Biochemist: A lone lysine stands out among the glutamates and aspartates of this site. The target is a heavy metal-associated domain protein from Eubacteriales: MTKVFINGMSCEHCVNRVKQALEAIGGLSAVRVDLNGRCATFEGKASNAALISAIEEIGFEVSKIEDDE

The binder is a nanobody, numbered sequentially rather than by an antibody scheme: QVQLVETGGGLVQTGGSLRLSCKASGRTDSIYSMGWFRQAPGKERDFVAKINLFGGSMTYADSVKGRFTISRDNASNMVYLLMNNLKPEDTAVYYCAARGIVAVSDSVYEPVYYWGQGTQVTVSS

The predicted pose of the binder on its target:
Amino acid sequence: MTKVFINGMSCEHCVNRVKQALEAIGGLSAVRVDLNGRCATFEGKASNAALISAIEEIGFEVSKIEDDE
Amino acid sequence: QVQLVETGGGLVQTGGSLRLSCKASGRTDSIYSMGWFRQAPGKERDFVAKINLFGGSMTYADSVKGRFTISRDNASNMVYLLMNNLKPEDTAVYYCAARGIVAVSDSVYEPVYYWGQGTQVTVSS
Repeated sequence: MTKVFINGMSCEHCVNRVKQALEAIGGLSAVRVDLNGRCATFEGKASNAALISAIEEIGFEVSKIEDDE
Repeated sequence: QVQLVETGGGLVQTGGSLRLSCKASGRTDSIYSMGWFRQAPGKERDFVAKINLFGGSMTYADSVKGRFTISRDNASNMVYLLMNNLKPEDTAVYYCAARGIVAVSDSVYEPVYYWGQGTQVTVSS
């Protein structure tokens, strides 16, 4: 399970945009976005650079990635 | 460890053009964006332009939109800033910047900035 911490999400519309951006990467599953926790979690493989790029393309900022196996 | 080296600065007349280059070396697989900032004497370092290395999207400061173009050569790890219609207010030290992601522990990663040494651009009236 990977957890990506995200700054700038303020509403449920932001949550949906992040979820869609992560799902578009391909190879990820169980994508969940937690507005109150300011993070997203998922299973699957993607490079950390690709994860950050997808989120920052839509206007949010990644502050940390935790990759617990 | 990412190193950034700028070239292409110099003196140019108002209305002129200049192209800055930045070469990234080292752990370049860890970087996800590159771009340019500038700092005029006595002022803060200001954002100019960036390019997302995976998605390719480009972002510009309002003050340079339509005049500056950021671009990238994937084969050479080079990022360019083409500056057209230069004005005296564009005079500054221009810094190449990159954002990367690094391990701070076995399972935790954090973004970092890398900076070049800067190159002087002077636009004469």

Structural biologist: Every structure and outcome here is computed, not measured. That lysine, the target's Lys64, lies in a strand region spanning Glu61 to Asp68, beside a helix running through Asn48 to Glu57. The binder's CDR1 and CDR2 meet the helix, while CDR3 reaches both.

Biochemist: Rank D29E/S107Q against the starting design, our incumbent. Which binds more strongly?

Structural biologist: Neither; the predictions look equivalent. CDR1 residue 29 only grazes the target's Ala49 either way. In CDR3, Gln107 adds contact with the target's Asp67 and keeps serine's backbone-to-backbone hydrogen bond, which needs no particular side chain.

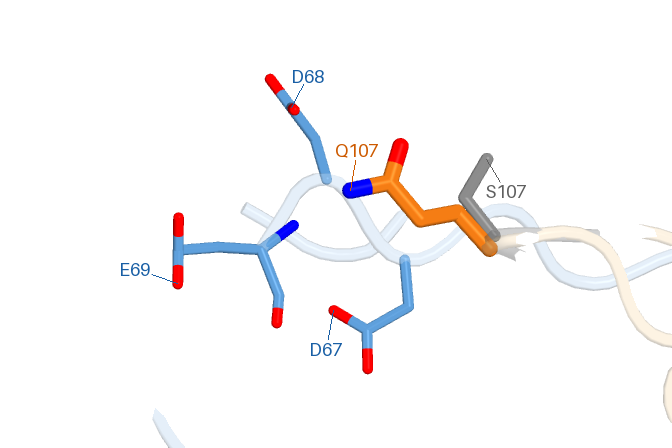
S107Q near target Asp67 and Asp68, with the old side chain gray, the new one orange and target residues blue. Dashes in these pictures mark polar contacts in a single prediction; the discussion ignores those that don't recur across predictions.

Biochemist: Quick sanity check on G55R/E110Y: gain, loss or wash?

Structural biologist: A predicted wash. Arg55 in CDR2 forms a salt bridge with the target's Glu57, and Tyr110 in CDR3 leans on its Lys64. But binder Asn52 and Phe54 lose contacts with target Ser53, perhaps offsetting that.

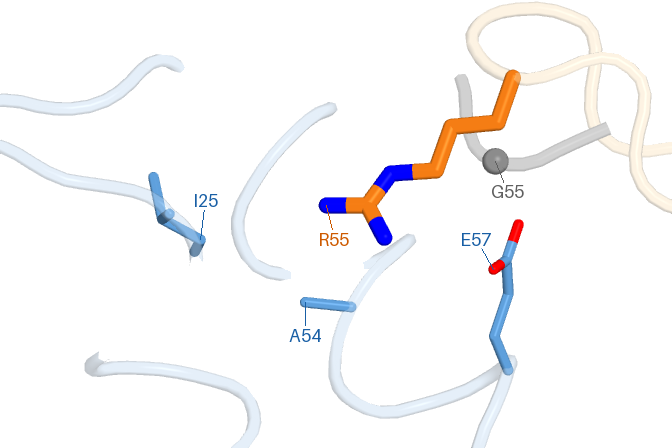
G55R near target Ala54 and Glu57.

Biochemist: Would K50R/N52M/F54L/G100A raise or lower binding?

Structural biologist: Raise it, the prediction says, making this the incumbent. In CDR2, Met52 trades asparagine's hydrogen bonds to target Ser53 and Glu57 for packing against Glu56 and Glu57. Leu54 keeps target Ala50 and Ser53 but releases Ala49. Arg50 just reaches target Glu56, while Ala100 makes no lasting contact. Nonpolar packing may suit this helix, though no swap is isolated.

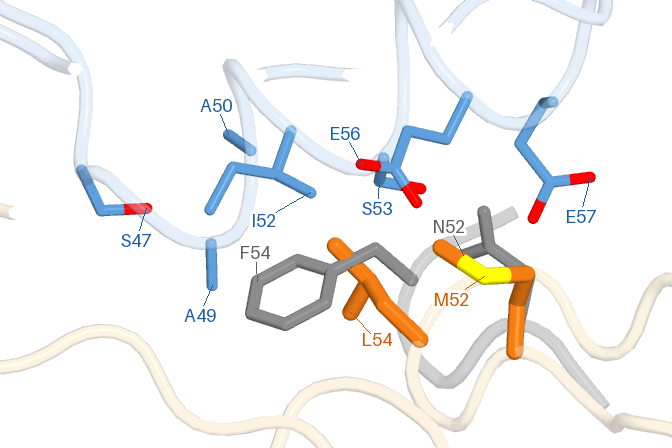
F54L and N52M near target Ala50, Ser53, Glu56 and Glu57.

Biochemist: Briefly: G55A/Y109N and binding?

Structural biologist: Predicted to impair it severely. Ala55 adds contact with target Glu57. In CDR3, Asn109 keeps the backbone bond to target Ile65 but loses tyrosine's packing there. I suspect that lost hydrophobic cover, although replacing glycine could also strain CDR2.

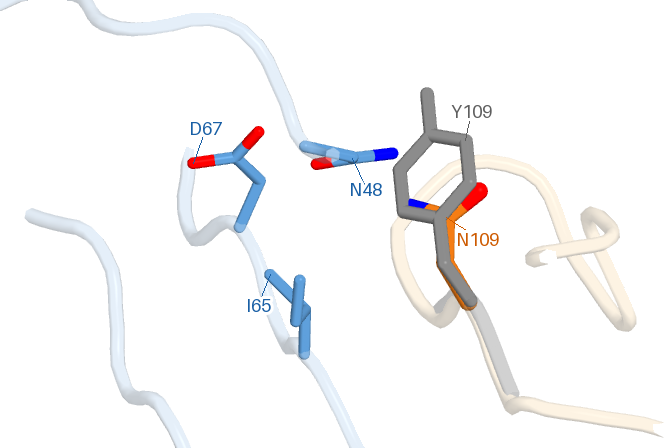
Y109N near target Asn48, Ile65 and Asp67.

Biochemist: How does Y32G/L54G/S107R/Y109K rank against the incumbent?

Structural biologist: The incumbent is predicted to bind more strongly. The glycines give up most packing against the target's helix, at Ile52, Ala50 and Ser53. Arg107 keeps its backbone bond. Lys109 gains a hydrogen bond to target Asn48 and a salt bridge to Asp67, but stops covering Ile65. The polar gains apparently cannot repay the lost packing.

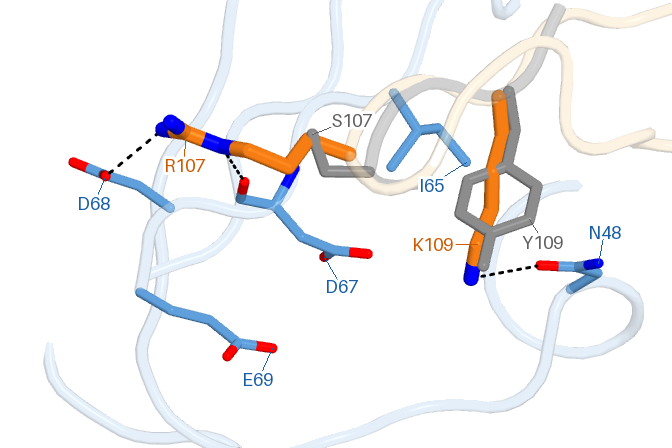
Y109K and S107R near target Asn48, Ile65 and Asp67.

Biochemist: S57F: gain, loss or wash?

Structural biologist: A predicted gain, and our new incumbent. This CDR2 serine hydrogen-bonds to the target's Glu57; phenylalanine rests against that residue instead. Glutamate has a nonpolar stem, and covering it may be worth more than a hydrogen bond competing with water.

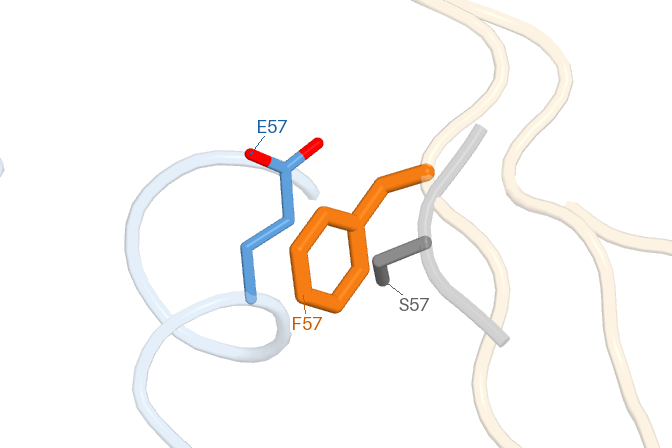
S57F beside target Glu57.

Biochemist: Which way would F57M/V108W move binding?

Structural biologist: Down, by the prediction. Met57 still meets target Glu57. In CDR3, Val108 spans target Lys64 and Glu66, whereas tryptophan keeps only Lys64, and binder Glu110 loses that lysine. The bulky ring may fit poorly, or Phe57 may be missed.

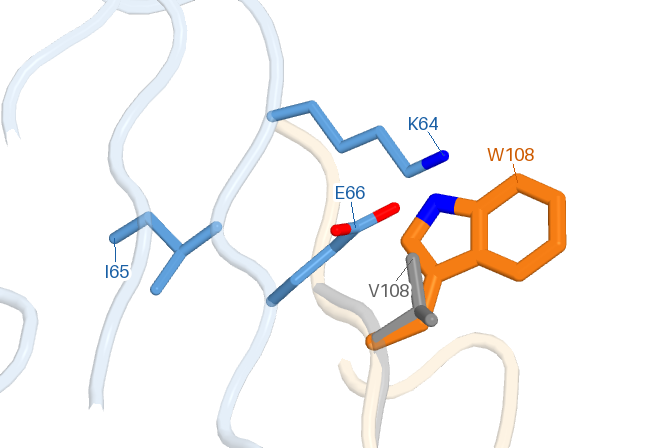
V108W near target Lys64, Ile65 and Glu66.

Biochemist: D29E/I31T/A103P, in brief?

Structural biologist: Predicted to improve binding, so it becomes the incumbent. None of these CDR1 and CDR3 positions steadily touches the target, before or after. Elsewhere, binder Arg50 gains a salt bridge to target Glu56, and binder Ile101 reaches target Ile65. Altered loop shape could be responsible, but that is inference.

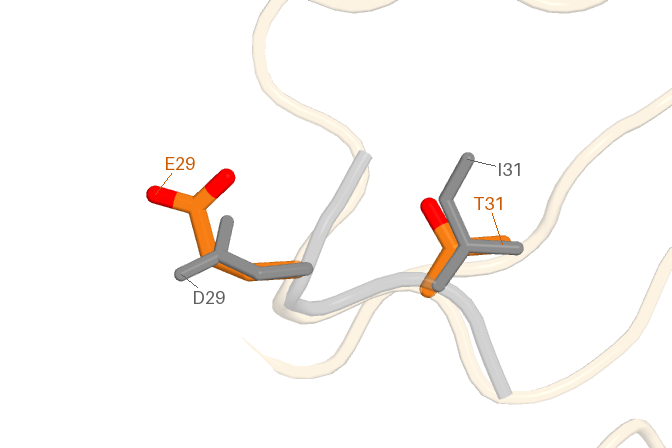
D29E and I31T, with no target residue close enough to draw.

Biochemist: Which is stronger, I101A/S107P/P111Y or the incumbent?

Structural biologist: The incumbent, by a wide predicted margin. The variant cannot be placed reliably, so its contacts are unknown. In the incumbent's CDR3, Ile101 nestles against target Asn48, Ile52 and Ile65, and Pro111 against Ser63. Alanine would shrink that hydrophobic contact, and Pro107 could disturb the backbone pairing with target Asp67.

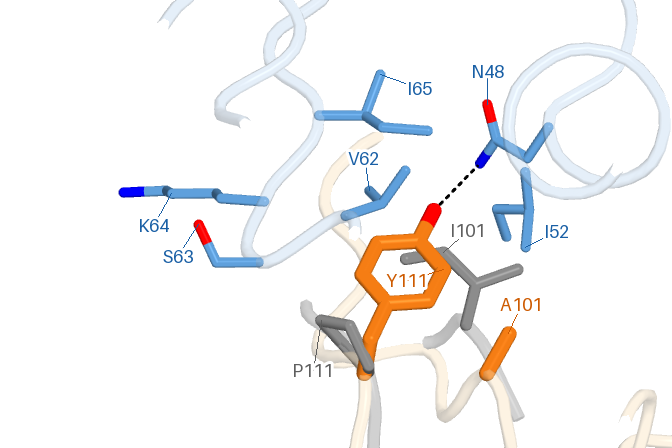
P111Y and I101A near target Asn48, Ile52, Ser63 and Ile65.

Biochemist: Is Y32Q/S107R/V108L a gain, loss or wash?

Structural biologist: A large predicted loss, with no trustworthy binding geometry. The swaps remove Tyr32's ring from target Ile52 and alter both residues facing the target's Lys64 to Asp67 stretch. I cannot tell which matters most.

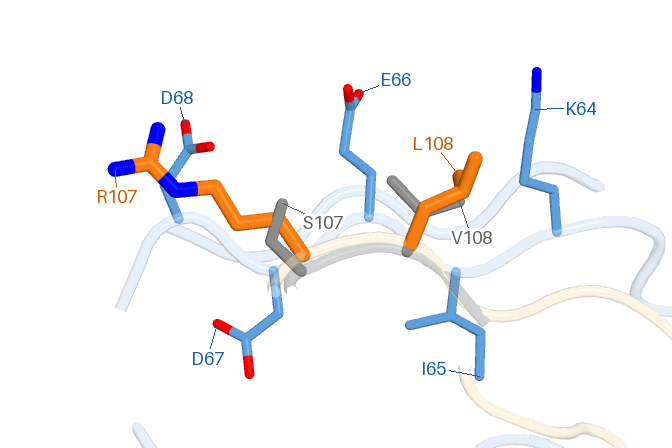
S107R and V108L near target Lys64, Glu66 and Asp67.

Biochemist: Should I101L raise or lower binding?

Structural biologist: Lower it, as modelled. Leucine touches the same target residues, Asn48, Ile52 and Ile65, yet binder Arg50 loses its salt bridge and hydrogen bond to target Glu56. Isoleucine's branching near the backbone may set a fit that its isomer cannot match.

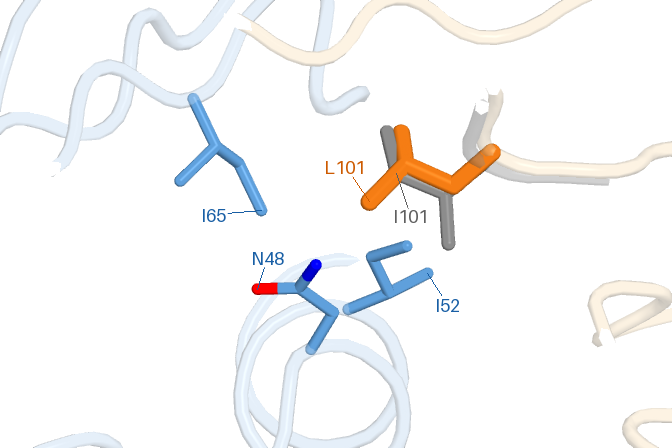
I101L near target Asn48, Ile52 and Ile65.

Biochemist: What does Y32R/R99F/E110I/P111S do to binding?

Structural biologist: Impairs it badly in the prediction, which finds no convincing placement. Phenylalanine cannot reproduce the salt bridges from CDR3's Arg99 to target Glu56 and Glu61. The residues touching target Ile52, Lys64 and Ser63 change too, so the cause stays open.

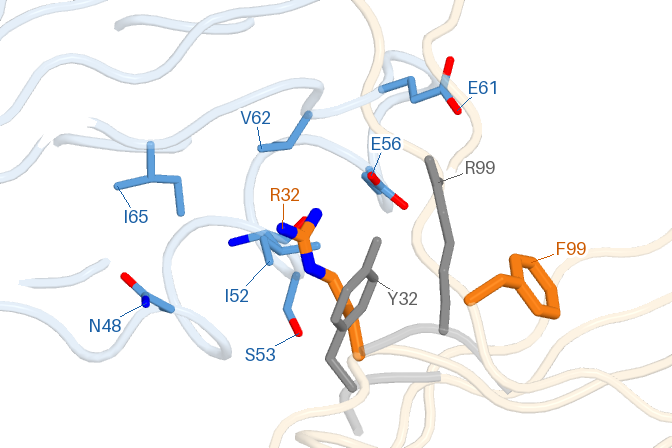
Y32R and R99F laid onto the earlier design's pose, near target Ile52, Glu56 and Glu61.

Biochemist: Rank S107D against the incumbent.

Structural biologist: They are predicted to be about equal. Aspartate keeps the backbone bond to target Asp67 and adds contact there, but brings negative charge near target Asp68. Those effects may cancel, or the side chain may matter little.

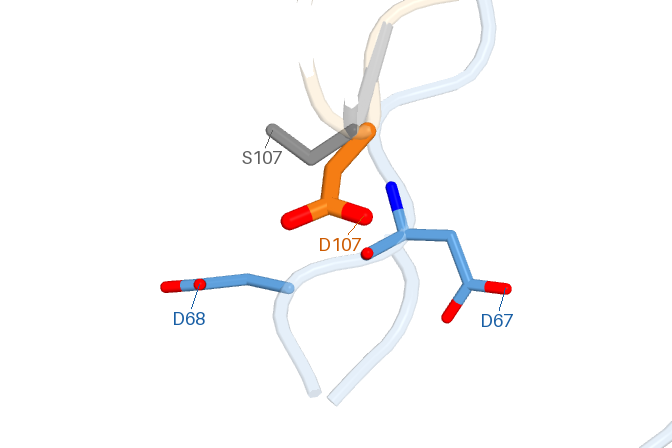
S107D near target Asp67 and Asp68.

Biochemist: Sanity check on R99K/Y113N?

Structural biologist: A computed gain, and it takes over as incumbent. Lys99 keeps the salt bridge to target Glu61 but drops Glu56. CDR3 residue 113 has no steady contact either way, while binder Tyr109 gains packing against target Ile65. The contacts don't clearly explain the improvement.

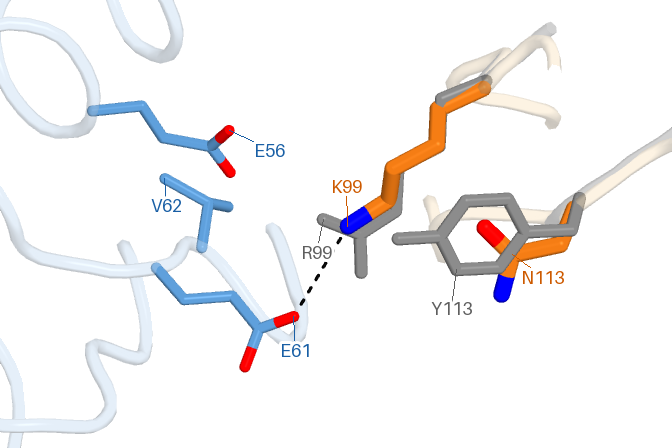
R99K and Y113N, with target Glu56, Glu61 and Val62.

Biochemist: Would M52T/F57Y/S107N/V108A send binding up or down?

Structural biologist: Sharply down, the prediction says. Tyr57 and Asn107 preserve their predecessors' contacts, but Thr52 retains little of methionine's light touch on the helix, and Ala108 only skims target Lys64 and Glu66. Binder Glu110 gains a salt bridge to that lysine, while Arg50 loses its own to target Glu56. Smaller side chains plausibly loosen both patches.

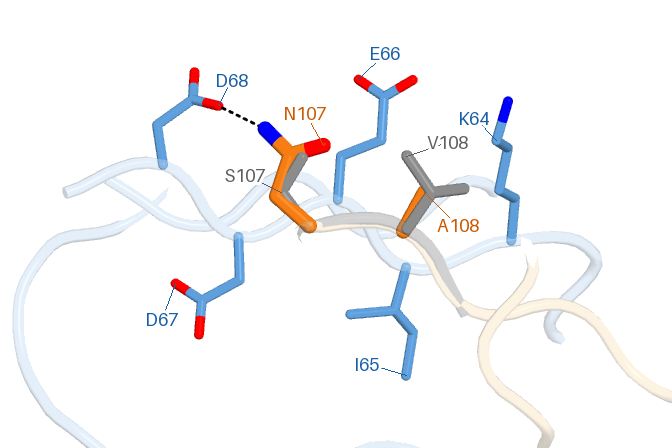
S107N and V108A near target Lys64, Glu66 and Asp67.

Biochemist: Briefly: S107D/P111K?

Structural biologist: Predicted to impair binding greatly. Asp107 behaves as before. Lys111 adds a salt bridge to target Glu61 and a backbone bond to Ser63, though binder Glu110 loses target Lys64. Since S107D alone looks neutral in the previous incumbent, suspicion falls on P111K: proline's rigidity may support the loop.

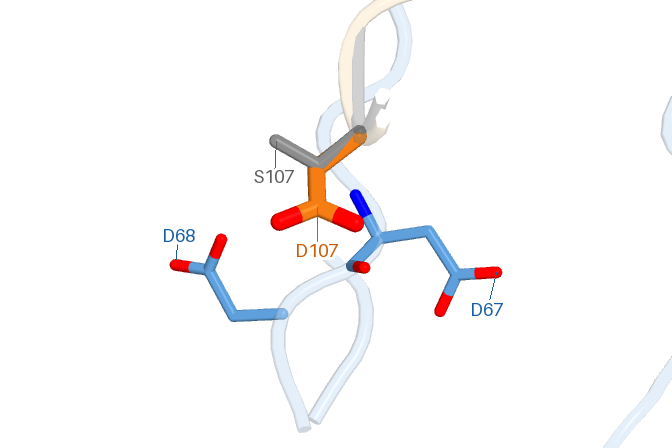
S107D beside target Asp67 and Asp68.

Biochemist: And I101T/S107Q/Y109T against the incumbent?

Structural biologist: The incumbent is predicted to be far stronger. Backbone bonds at binder positions 107 and 109 survive, but neither threonine covers target Ile65, and Thr101 only brushes target Asn48 and Ile52. A hydrophobic cluster seems to have been dismantled.

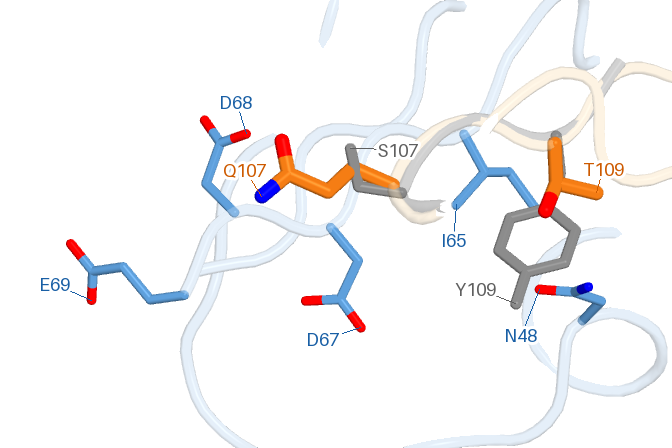
S107Q and Y109T near target Asn48, Ile65 and Asp67.

Biochemist: Which design comes out best overall?

Structural biologist: The one carrying D29E/I31T/K50R/N52M/F54L/S57F/R99K/G100A/A103P/Y113N, with a confidently modelled interface and far better predicted binding than the start: QVQLVETGGGLVQTGGSLRLSCKASGRTESTYSMGWFRQAPGKERDFVARIMLLGGFMTYADSVKGRFTISRDNASNMVYLLMNNLKPEDTAVYYCAAKAIVPVSDSVYEPVNYWGQGTQVTVSS

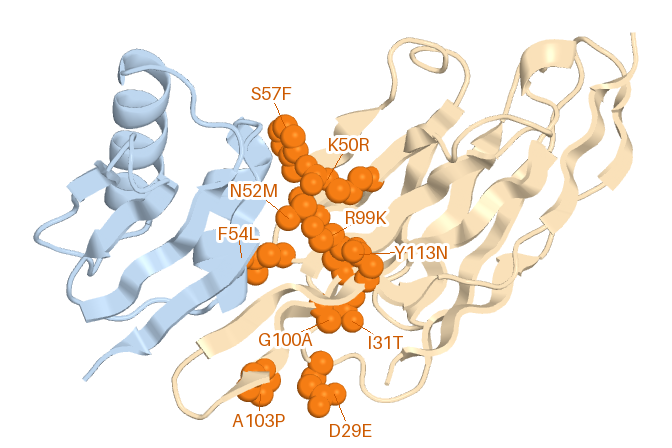
The final complex, target pale blue and binder pale orange, with side chains that differ from the start as orange spheres.

Biochemist: So what does this target want?

Structural biologist: The predictions favor hydrophobic cover, despite the site's acidity. Binder Ile101 and Tyr109 meet target Ile65, while Ile101 and Tyr32 meet its Ile52. Binder Leu54 lies against the helix alanines, and Phe57 against target Glu57. Positive side chains at binder positions 50 and 99 pair with target Glu56 and Glu61.

Along the strand, the predictions favor backbone bonds from binder positions 107 and 109, a compact Val108 and Glu110 against target Lys64, and Pro111 against target Ser63. Position 107 tolerates glutamine or aspartate. They argue against even leucine at 101, against small or polar replacements for Tyr109, and against trading packing or Pro111 for extra salt bridges. Only the preferences for Phe57 and Ile101 rest on single swaps; the others are inferred from contacts and combined changes.